# Recognition of arginine decarboxylase by a helical minibinder

A tyrosine stands on a helix of arginine decarboxylase, offering a partner both an aromatic ring and a hydroxyl group. The site around it combines methionines and charged residues on the same helix with neighbouring strands and loops.

Target sequence: MYLPKKIVLTSGYGVSDTELNSFDNALINAGINDFNLVKVSSIAPKGFSFADSNFLKNLKRGTVLHCILARYTTKLEENIASAICLLKTNDIGLITEYSGACTEKYAREMVLKMAETMCSQRSLKKEEVYFTSIEYKAKKQFSTVISACILV

The binder has 83 residues and meets this site with two helices and their connecting loop.

Starting sequence: GEEQLRRLAELRPQVMINFLYAMMEENNEIREDYLEAVERGGESDELYREYAARVEAFERYAEERSKEIDAAFDAMEEEVRRQ

Here is the predicted structure of the unmutated complex.
């Protein structure tokens, strides 16, 4: 049983001849390659802090990391985006994600509204909003965008 | 009164979340229409421009409608507080 203390927010994109490798390239671009990512739902603990920029680089490859992950892959010509919102409240943090064939602006608006709705449902007080997001104008090759909130 | 404000506070997030899900579904439909058109006749600059314009118009609509929902609840809450 484990309570994370630190958060990393990161985004990345990747392009390849295969869907799998486009995703792997996105992980490399985001700096979260070579870990075992385990998806969790939507909650950050009270009192979280952000990890420094070298924290993940110092972890052994194959380390299990819990994350919230937005990912979207296409092989069509279209604009794709992913976003994560971390909404700090007077208690827990609320984490939302969205990805799709859309603009980064739209993805950011969606995750913000989703987080604000979760906050309102819990009668919590919104204190601060953090984002990580990316967009990419895909061409006729597998292209993946990701955004991740890593809990450590 | 307090009861009316509580009921509005309960309803507001329900309306917003239902709206957000409806927007996700409509975005998927716009993309599915594009995929079907590509399957029938292949990609073209004209088809892509039509798709991109539709996405842009949809994103503006979603933003404006979200603001209208918030404004409607703000107005209802203000009216109740004046009572």
């Amino acid at each position: 049983m484990y309570l994370p203390k630190k958060i990393v927010l990161t985004s990345g994109y990747g392009v390849s001849d295969t869907e799998l490798n486009s995703f792997d390239n996105a992980l490399i671009n985001a700096g979260i390659n070579d870990f075992n990512l385990v998806k969790v739902s939507s909650i950050a603990p009270k009192g979280f802090s952000f990890a420094d920029s070298n924290f993940l680089k110092n972890l052994k490859r194959g380390t299990v990391l819990h994350c919230i992950l937005a990912r979207y892959t296409t092989k069509l010509e279209e604009n794709i985006a992913s976003a994560i919102c971390l909404l700090k409240t007077n208690d827990i943090g609320l984490i939302t994600e969205y990805s799709g064939a859309c603009t980064e602006k739209y993805a950011r608006e969606m995750v913000l509204k989703m987080a604000e709705t979760m906050c309102s449902q819990r009668s919590l007080k919104k204190e601060e909003v953090y984002f990580t997001s990316i967009e990419y104008k895909a061409k006729k090759q597998f292209s993946t965008v990701i955004s991740a909130c890593i809990l450590v | 009164g307090e009861e009316q404000l509580r009921r509005l506070a309960e309803l507001r997030p329900q309306v917003m979340i239902n709206f957000l899900y409806a927007m996700m579904e409509e975005n998927n439909e716009i993309r599915e229409d594009y995929l079907e058109a590509v399957e029938r006749g292949g990609e073209s600059d004209e088809l892509y421009r039509e798709y991109a314009a539709r996405v842009e118009a949809f994103e503006r609509y979603a933003e404006e409608r979200s603001k209208e929902i918030d404004a409607a609840f703000d107005a209802m809450e203000e009216e109740v507080r004046r009572q």

All structures and binding effects described here are computed, and none is measured. Each variant is compared with the parent, meaning the best design up to that point.

## 1. Glu50Gly/Tyr51His

Introducing Glu50Gly/Tyr51His into the binder raises its predicted affinity. On the binder's second helix, Tyr51 hydrogen-bonds to target Glu78, whereas His51 only grazes it. Position 50 has no lasting contact before or after. The contacts do not explain the gain, and both changes are carried forward.

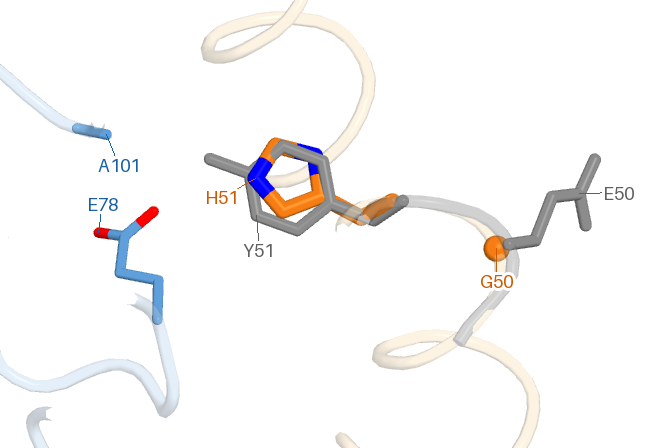
Tyr51His and Glu50Gly with target Glu78 and Ala101, showing old side chains in gray, new ones in orange and target residues in blue. Throughout, dashed lines are the polar contacts of just the one model drawn; some don't hold up in repeat predictions, and the text doesn't count them.

## 2. Pro13Ile/Leu35Val

The prediction is that Pro13Ile/Leu35Val strengthens binding. On the binder's first helix, Ile13 keeps proline's contact with target Gln121 and also reaches Ser120, while the shorter Val35 largely withdraws from target Leu76. Broader packing and a more regular helix at position 13 may contribute, though neither change is tested alone. Both enter the parent.

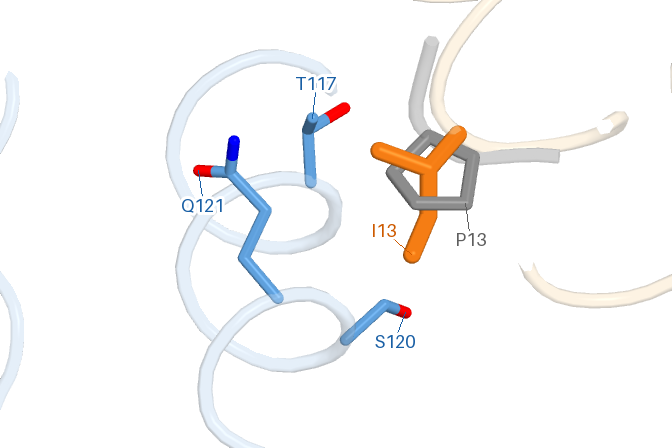
Pro13Ile with target Thr117, Ser120 and Gln121.

## 3. Ile17Phe

In silico, Ile17Phe should lower affinity sharply. Either side chain rests on target Thr117, but the distant binder Glu43 loses its hydrogen bond to the backbone of target Glu77. The bulky ring may shift how the first helix, and with it the whole binder, is seated. The parent keeps Ile17.

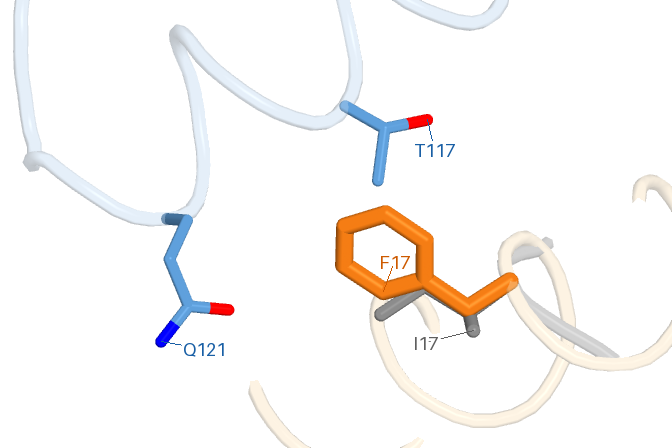
Ile17Phe with target Thr117 and Gln121.

## 4. Arg31Ala/Phe58Asn

As for Arg31Ala/Phe58Asn, the design is expected to bind far worse. In the parent, Arg31 hydrogen-bonds to target Tyr72 and Thr74 and forms a salt bridge with Glu78, while binder Phe58 lies against target Tyr106. The variant cannot be placed reliably, plausibly because one helix loses a polar anchor and the other an aromatic contact. It is discarded.

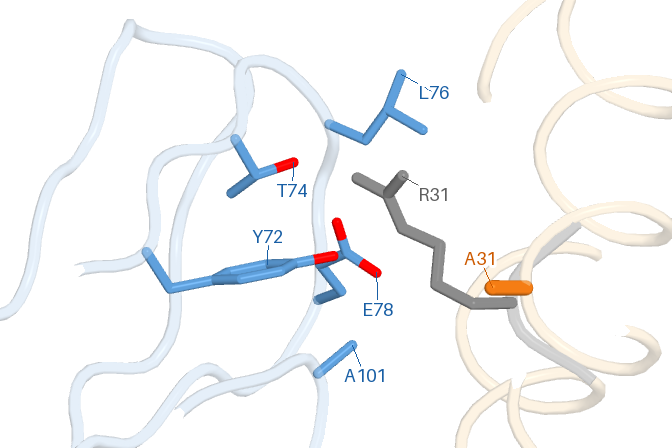
Arg31Ala laid onto the parent's pose, with target Tyr72, Thr74, Leu76, Glu78 and Ala101.

## 5. Tyr34Trp/Glu63Leu

Predicted affinity after Tyr34Trp/Glu63Leu is reduced. Binder Trp34 keeps tyrosine's hydrogen bond to the backbone of target Glu77 but loses the packing against Leu76. Binder Leu63 touches target Lys105 and Glu109, ending a like-charge approach to Glu109 but also the salt bridge to Lys105. New contacts from binder Ala62 to target Tyr106 and binder Ser66 to target Glu109 apparently fail to compensate, and the parent stands.

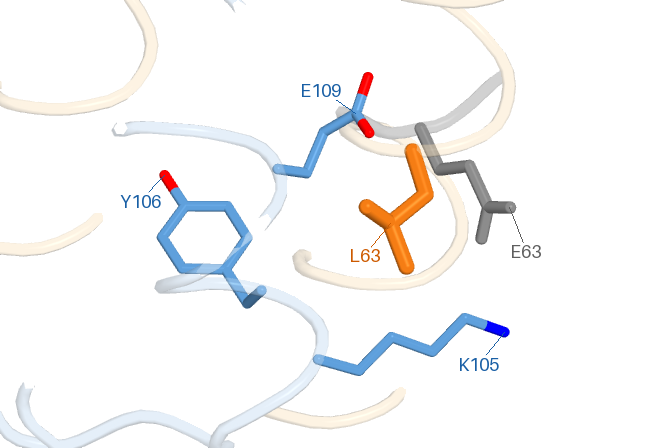
Glu63Leu with target Lys105, Tyr106 and Glu109.

## 6. Glu59Met/Glu63Gln

The computed consequence of Glu59Met/Glu63Gln is greatly weakened binding. The parent's Glu59 hydrogen-bonds to the backbone and side chain of target Thr103 and leans on Tyr106. Methionine is a poor substitute in such bonds, and neutral Gln63 cannot form the binder's salt bridge to target Lys105. Either loss may explain why no dependable binding mode emerges. Neither change is kept.

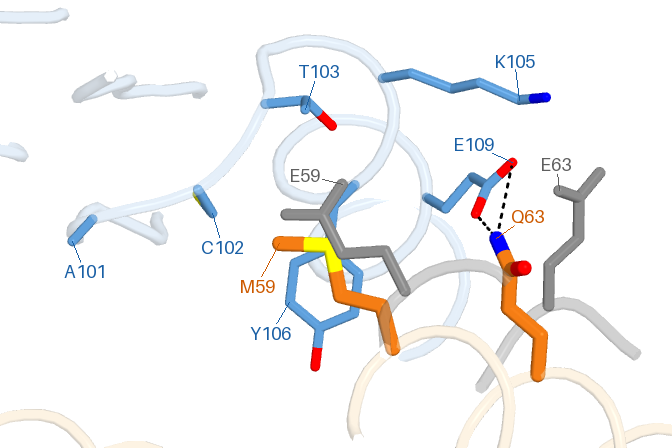
Glu59Met and Glu63Gln with target Thr103, Lys105, Tyr106, Glu109 and their neighbours.

## 7. Leu20Val/Glu63Gln

Introducing Leu20Val/Glu63Gln lowers modelled affinity steeply. Binder Leu20 nestles among target Met110, Lys113 and Met114, but valine reaches only the methionines. Binder Gln63 trades the salt bridge with target Lys105 for a hydrogen bond to Glu109. Poorer filling of the nonpolar patch is a plausible cause, although the two effects are not separated. The parent is retained.

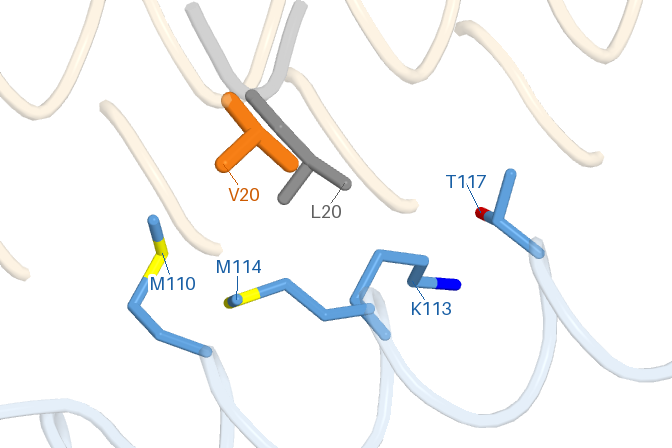
Leu20Val with target Met110, Lys113, Met114 and Thr117.

## 8. Met16His/Leu20Glu

The expectation is that Met16His/Leu20Glu weakens binding severely. The parent's Met16 only brushes target Lys113 and Thr117, while its Leu20 covers the methionine patch, and the variant finds no credible placement. Burying a carboxylate among methionines is costly, which makes binder Glu20 the likelier, though unproven, cause. Both changes are dropped.

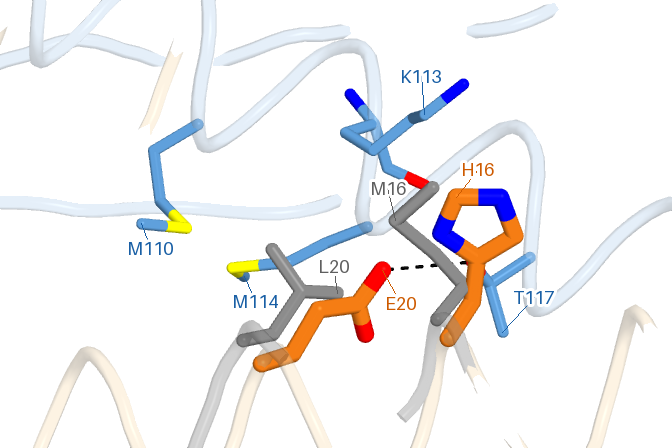
Leu20Glu and Met16His with target Met110, Lys113, Met114 and Thr117.

## 9. Tyr34Trp/Phe58Leu

In silico, Tyr34Trp/Phe58Leu should lower affinity by a wide margin. The changes replace the binder rings that meet target Leu76 and Tyr106, and no trustworthy complex results. Since Trp34 still allows a defined complex in variant 5, losing the ring at binder position 58 may add to the damage. The parent is unchanged.

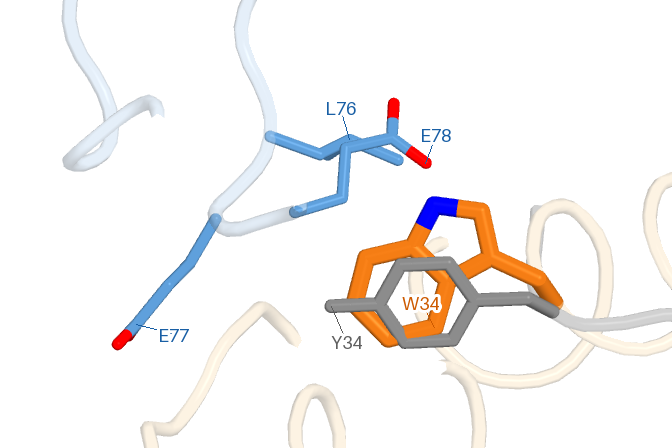
Tyr34Trp laid onto the parent's pose, with target Leu76, Glu77 and Glu78.

## 10. Arg31His

With Arg31His, the design is predicted to bind about as well as before. Histidine gives up the salt bridge and the bond to target Thr74, yet hydrogen-bonds to Tyr72 and Glu78 and rests against Ala101. This suggests that suitable hydrogen bonds and packing can stand in for a full positive charge. With no clear gain, the parent keeps arginine.

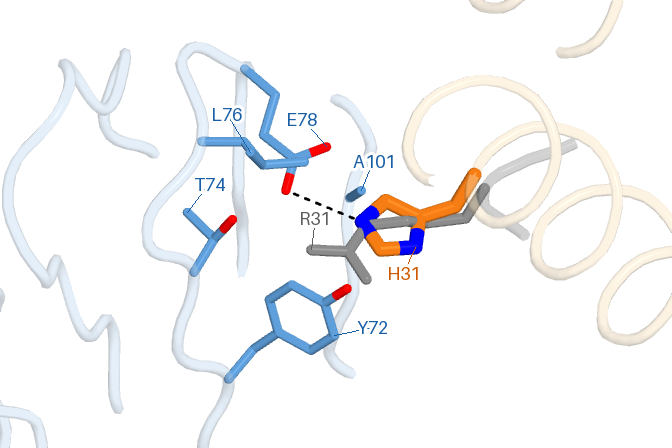
Arg31His with target Tyr72, Thr74, Leu76, Glu78 and Ala101.

## 11. Ile17His/Glu63His

Computed affinity after Ile17His/Glu63His is essentially unchanged. Binder His17 loses isoleucine's contact with target Thr117, and binder His63 exchanges the salt bridge to target Lys105 for a hydrogen bond to Glu109. Neither original contact seems indispensable, although relief of repulsion from Glu109 could mask a loss. The variant is not adopted.

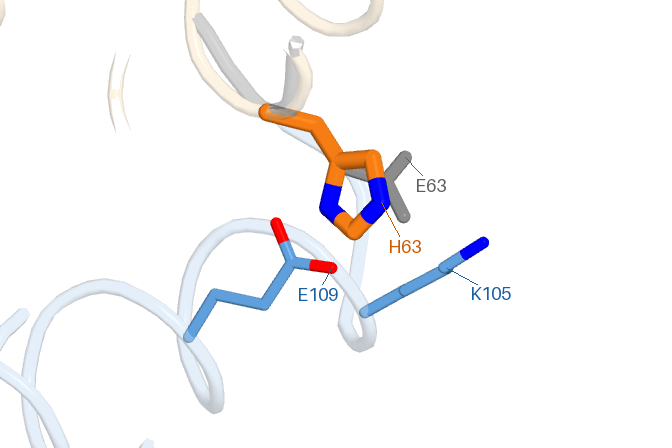
Glu63His with target Lys105 and Glu109.

## 12. Arg31His/Val35Ala

The predicted consequence of Arg31His/Val35Ala is much weaker binding. No reliable arrangement on the target is found. Because Arg31His alone is tolerated, the loss points to Val35Ala, by itself or in combination. Binder Val35 only skims target Leu76, so the contacts do not account for so large an effect. The parent stays.

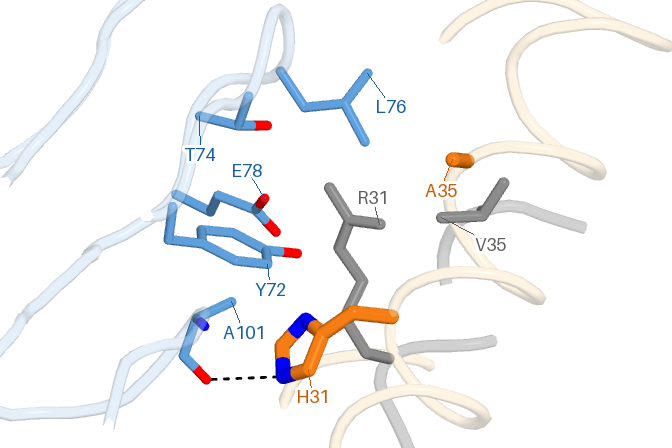
Arg31His and Val35Ala with target Tyr72, Thr74, Leu76, Glu78 and Ala101.

## 13. Phe58His

Introducing Phe58His into the binder raises its predicted affinity. Histidine preserves the ring packing against target Tyr106 and adds a hydrogen bond to it. The backbone of binder Met23 now also bonds to that tyrosine, and binder Asn27 to the backbone of target Ala101, while binder Glu63 stops packing against target Glu109. A polar ring probably suits the tyrosine's dual character better. His58 joins the parent.

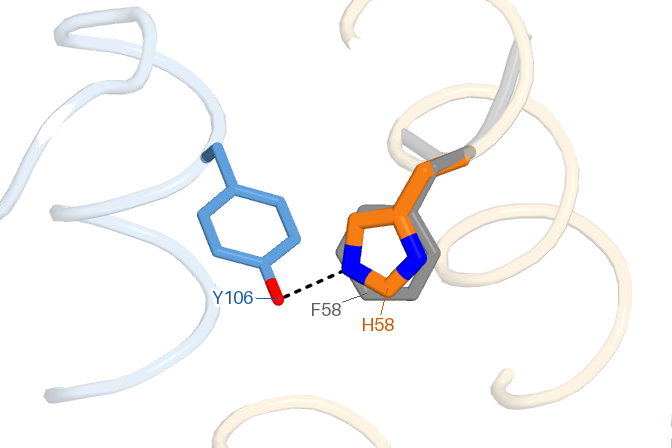
Phe58His with target Tyr106.

## 14. Arg31Phe/Glu43Gln

The prediction is that Arg31Phe/Glu43Gln weakens binding drastically. Phenylalanine cannot reproduce arginine's bonds to target Tyr72, Thr74 and Glu78. In the binder loop, Glu43 touches target Leu76 and Lys140 and bonds to the Glu77 backbone, roles that glutamine could in principle fill. Suspicion therefore falls on Phe31, but the variant's placement is too uncertain to check, and it is set aside.

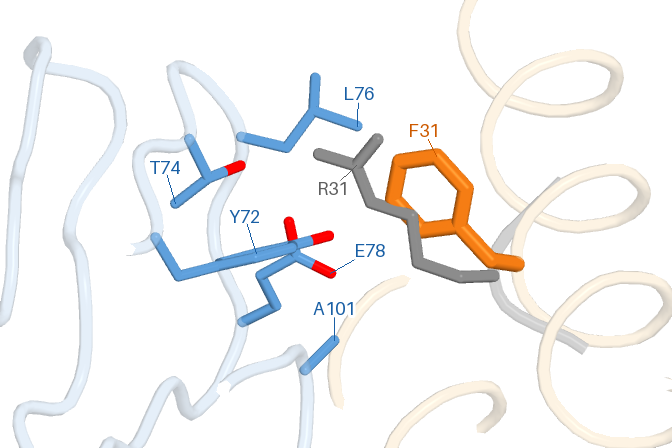
Arg31Phe laid onto the parent's pose, with target Tyr72, Thr74, Leu76, Glu78 and Ala101.

## 15. Asn28Glu/Arg31His

In silico, Asn28Glu/Arg31His should not appreciably alter affinity. Binder position 28 makes no persistent contact with either side chain, which probably explains why it accepts a charge. Binder His31 again replaces arginine's network by bonding to target Tyr72 and Glu78 and touching Ala101. The parent is kept.

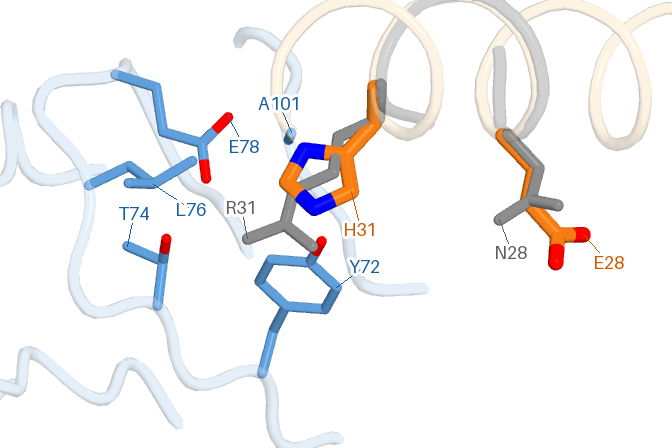
Arg31His and Asn28Glu with target Tyr72, Thr74, Leu76, Glu78 and Ala101.

## 16. Arg31Tyr/Tyr48Gly

As for Arg31Tyr/Tyr48Gly, the design ends up with far worse predicted binding. Binder Tyr31 settles against target Ala101 and Cys102 without arginine's polar bonds, and binder Gly48 loses tyrosine's contact with target Glu77. Binder Tyr34 and Glu43 both release the Glu77 backbone, and Val35 takes over from Tyr34 against target Leu76. This whole end of the interface appears to loosen, though neither change can be singled out. Neither is retained.

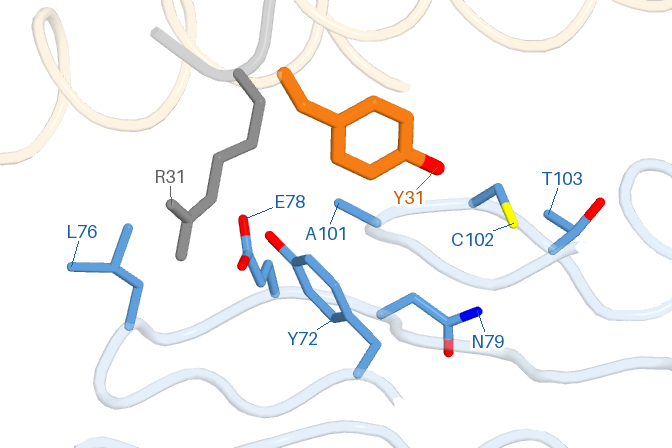
Arg31Tyr with target Tyr72, Glu78, Ala101, Cys102 and their neighbours.

## The resulting design

The best design is variant 13, which carries Pro13Ile/Leu35Val/Glu50Gly/Tyr51His/Phe58His and is predicted to bind far better than the starting design.

Final sequence: GEEQLRRLAELRIQVMINFLYAMMEENNEIREDYVEAVERGGESDELYRGHAARVEAHERYAEERSKEIDAAFDAMEEEVRRQ

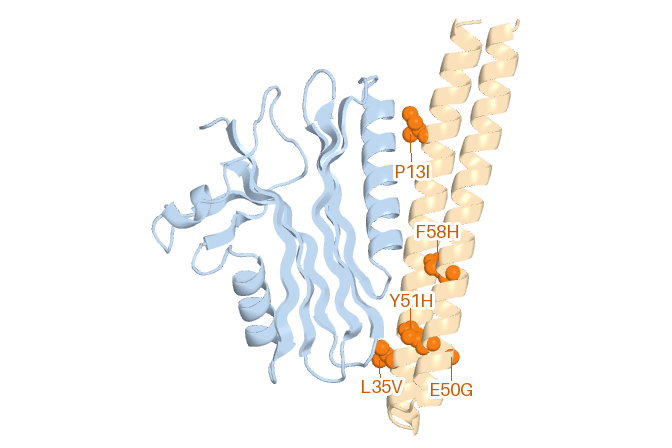
The final complex, with the target in pale blue, the binder in pale orange and side chains that differ from the start as orange spheres.

## What the target asks of a binder

Along the target helix, the predictions favor nonpolar side chains of fitting size: binder Leu20 and Met24 on the methionines, and Ile13 by target Ser120 and Gln121. Opposite target Tyr106, they favor a ring that also hydrogen-bonds, as binder His58 does.

At the target's strands and loops, they favor arginine or histidine at binder position 31, bonding to target Tyr72 and Glu78. The best design also holds the target's Leu76–Glu77 segment with Tyr34, Glu43 and Tyr48, and target Thr103 with Glu59. Binder Glu63 and Asp70 pair with target lysines, although the first appears replaceable and the second is untested.

The predictions disfavor phenylalanine at binder position 17. With the caution due to paired changes, they also argue against valine or glutamate at 20, alanine, phenylalanine or tyrosine at 31, tryptophan at 34, alanine at 35, methionine at 59, and removing the ring at 48 or 58.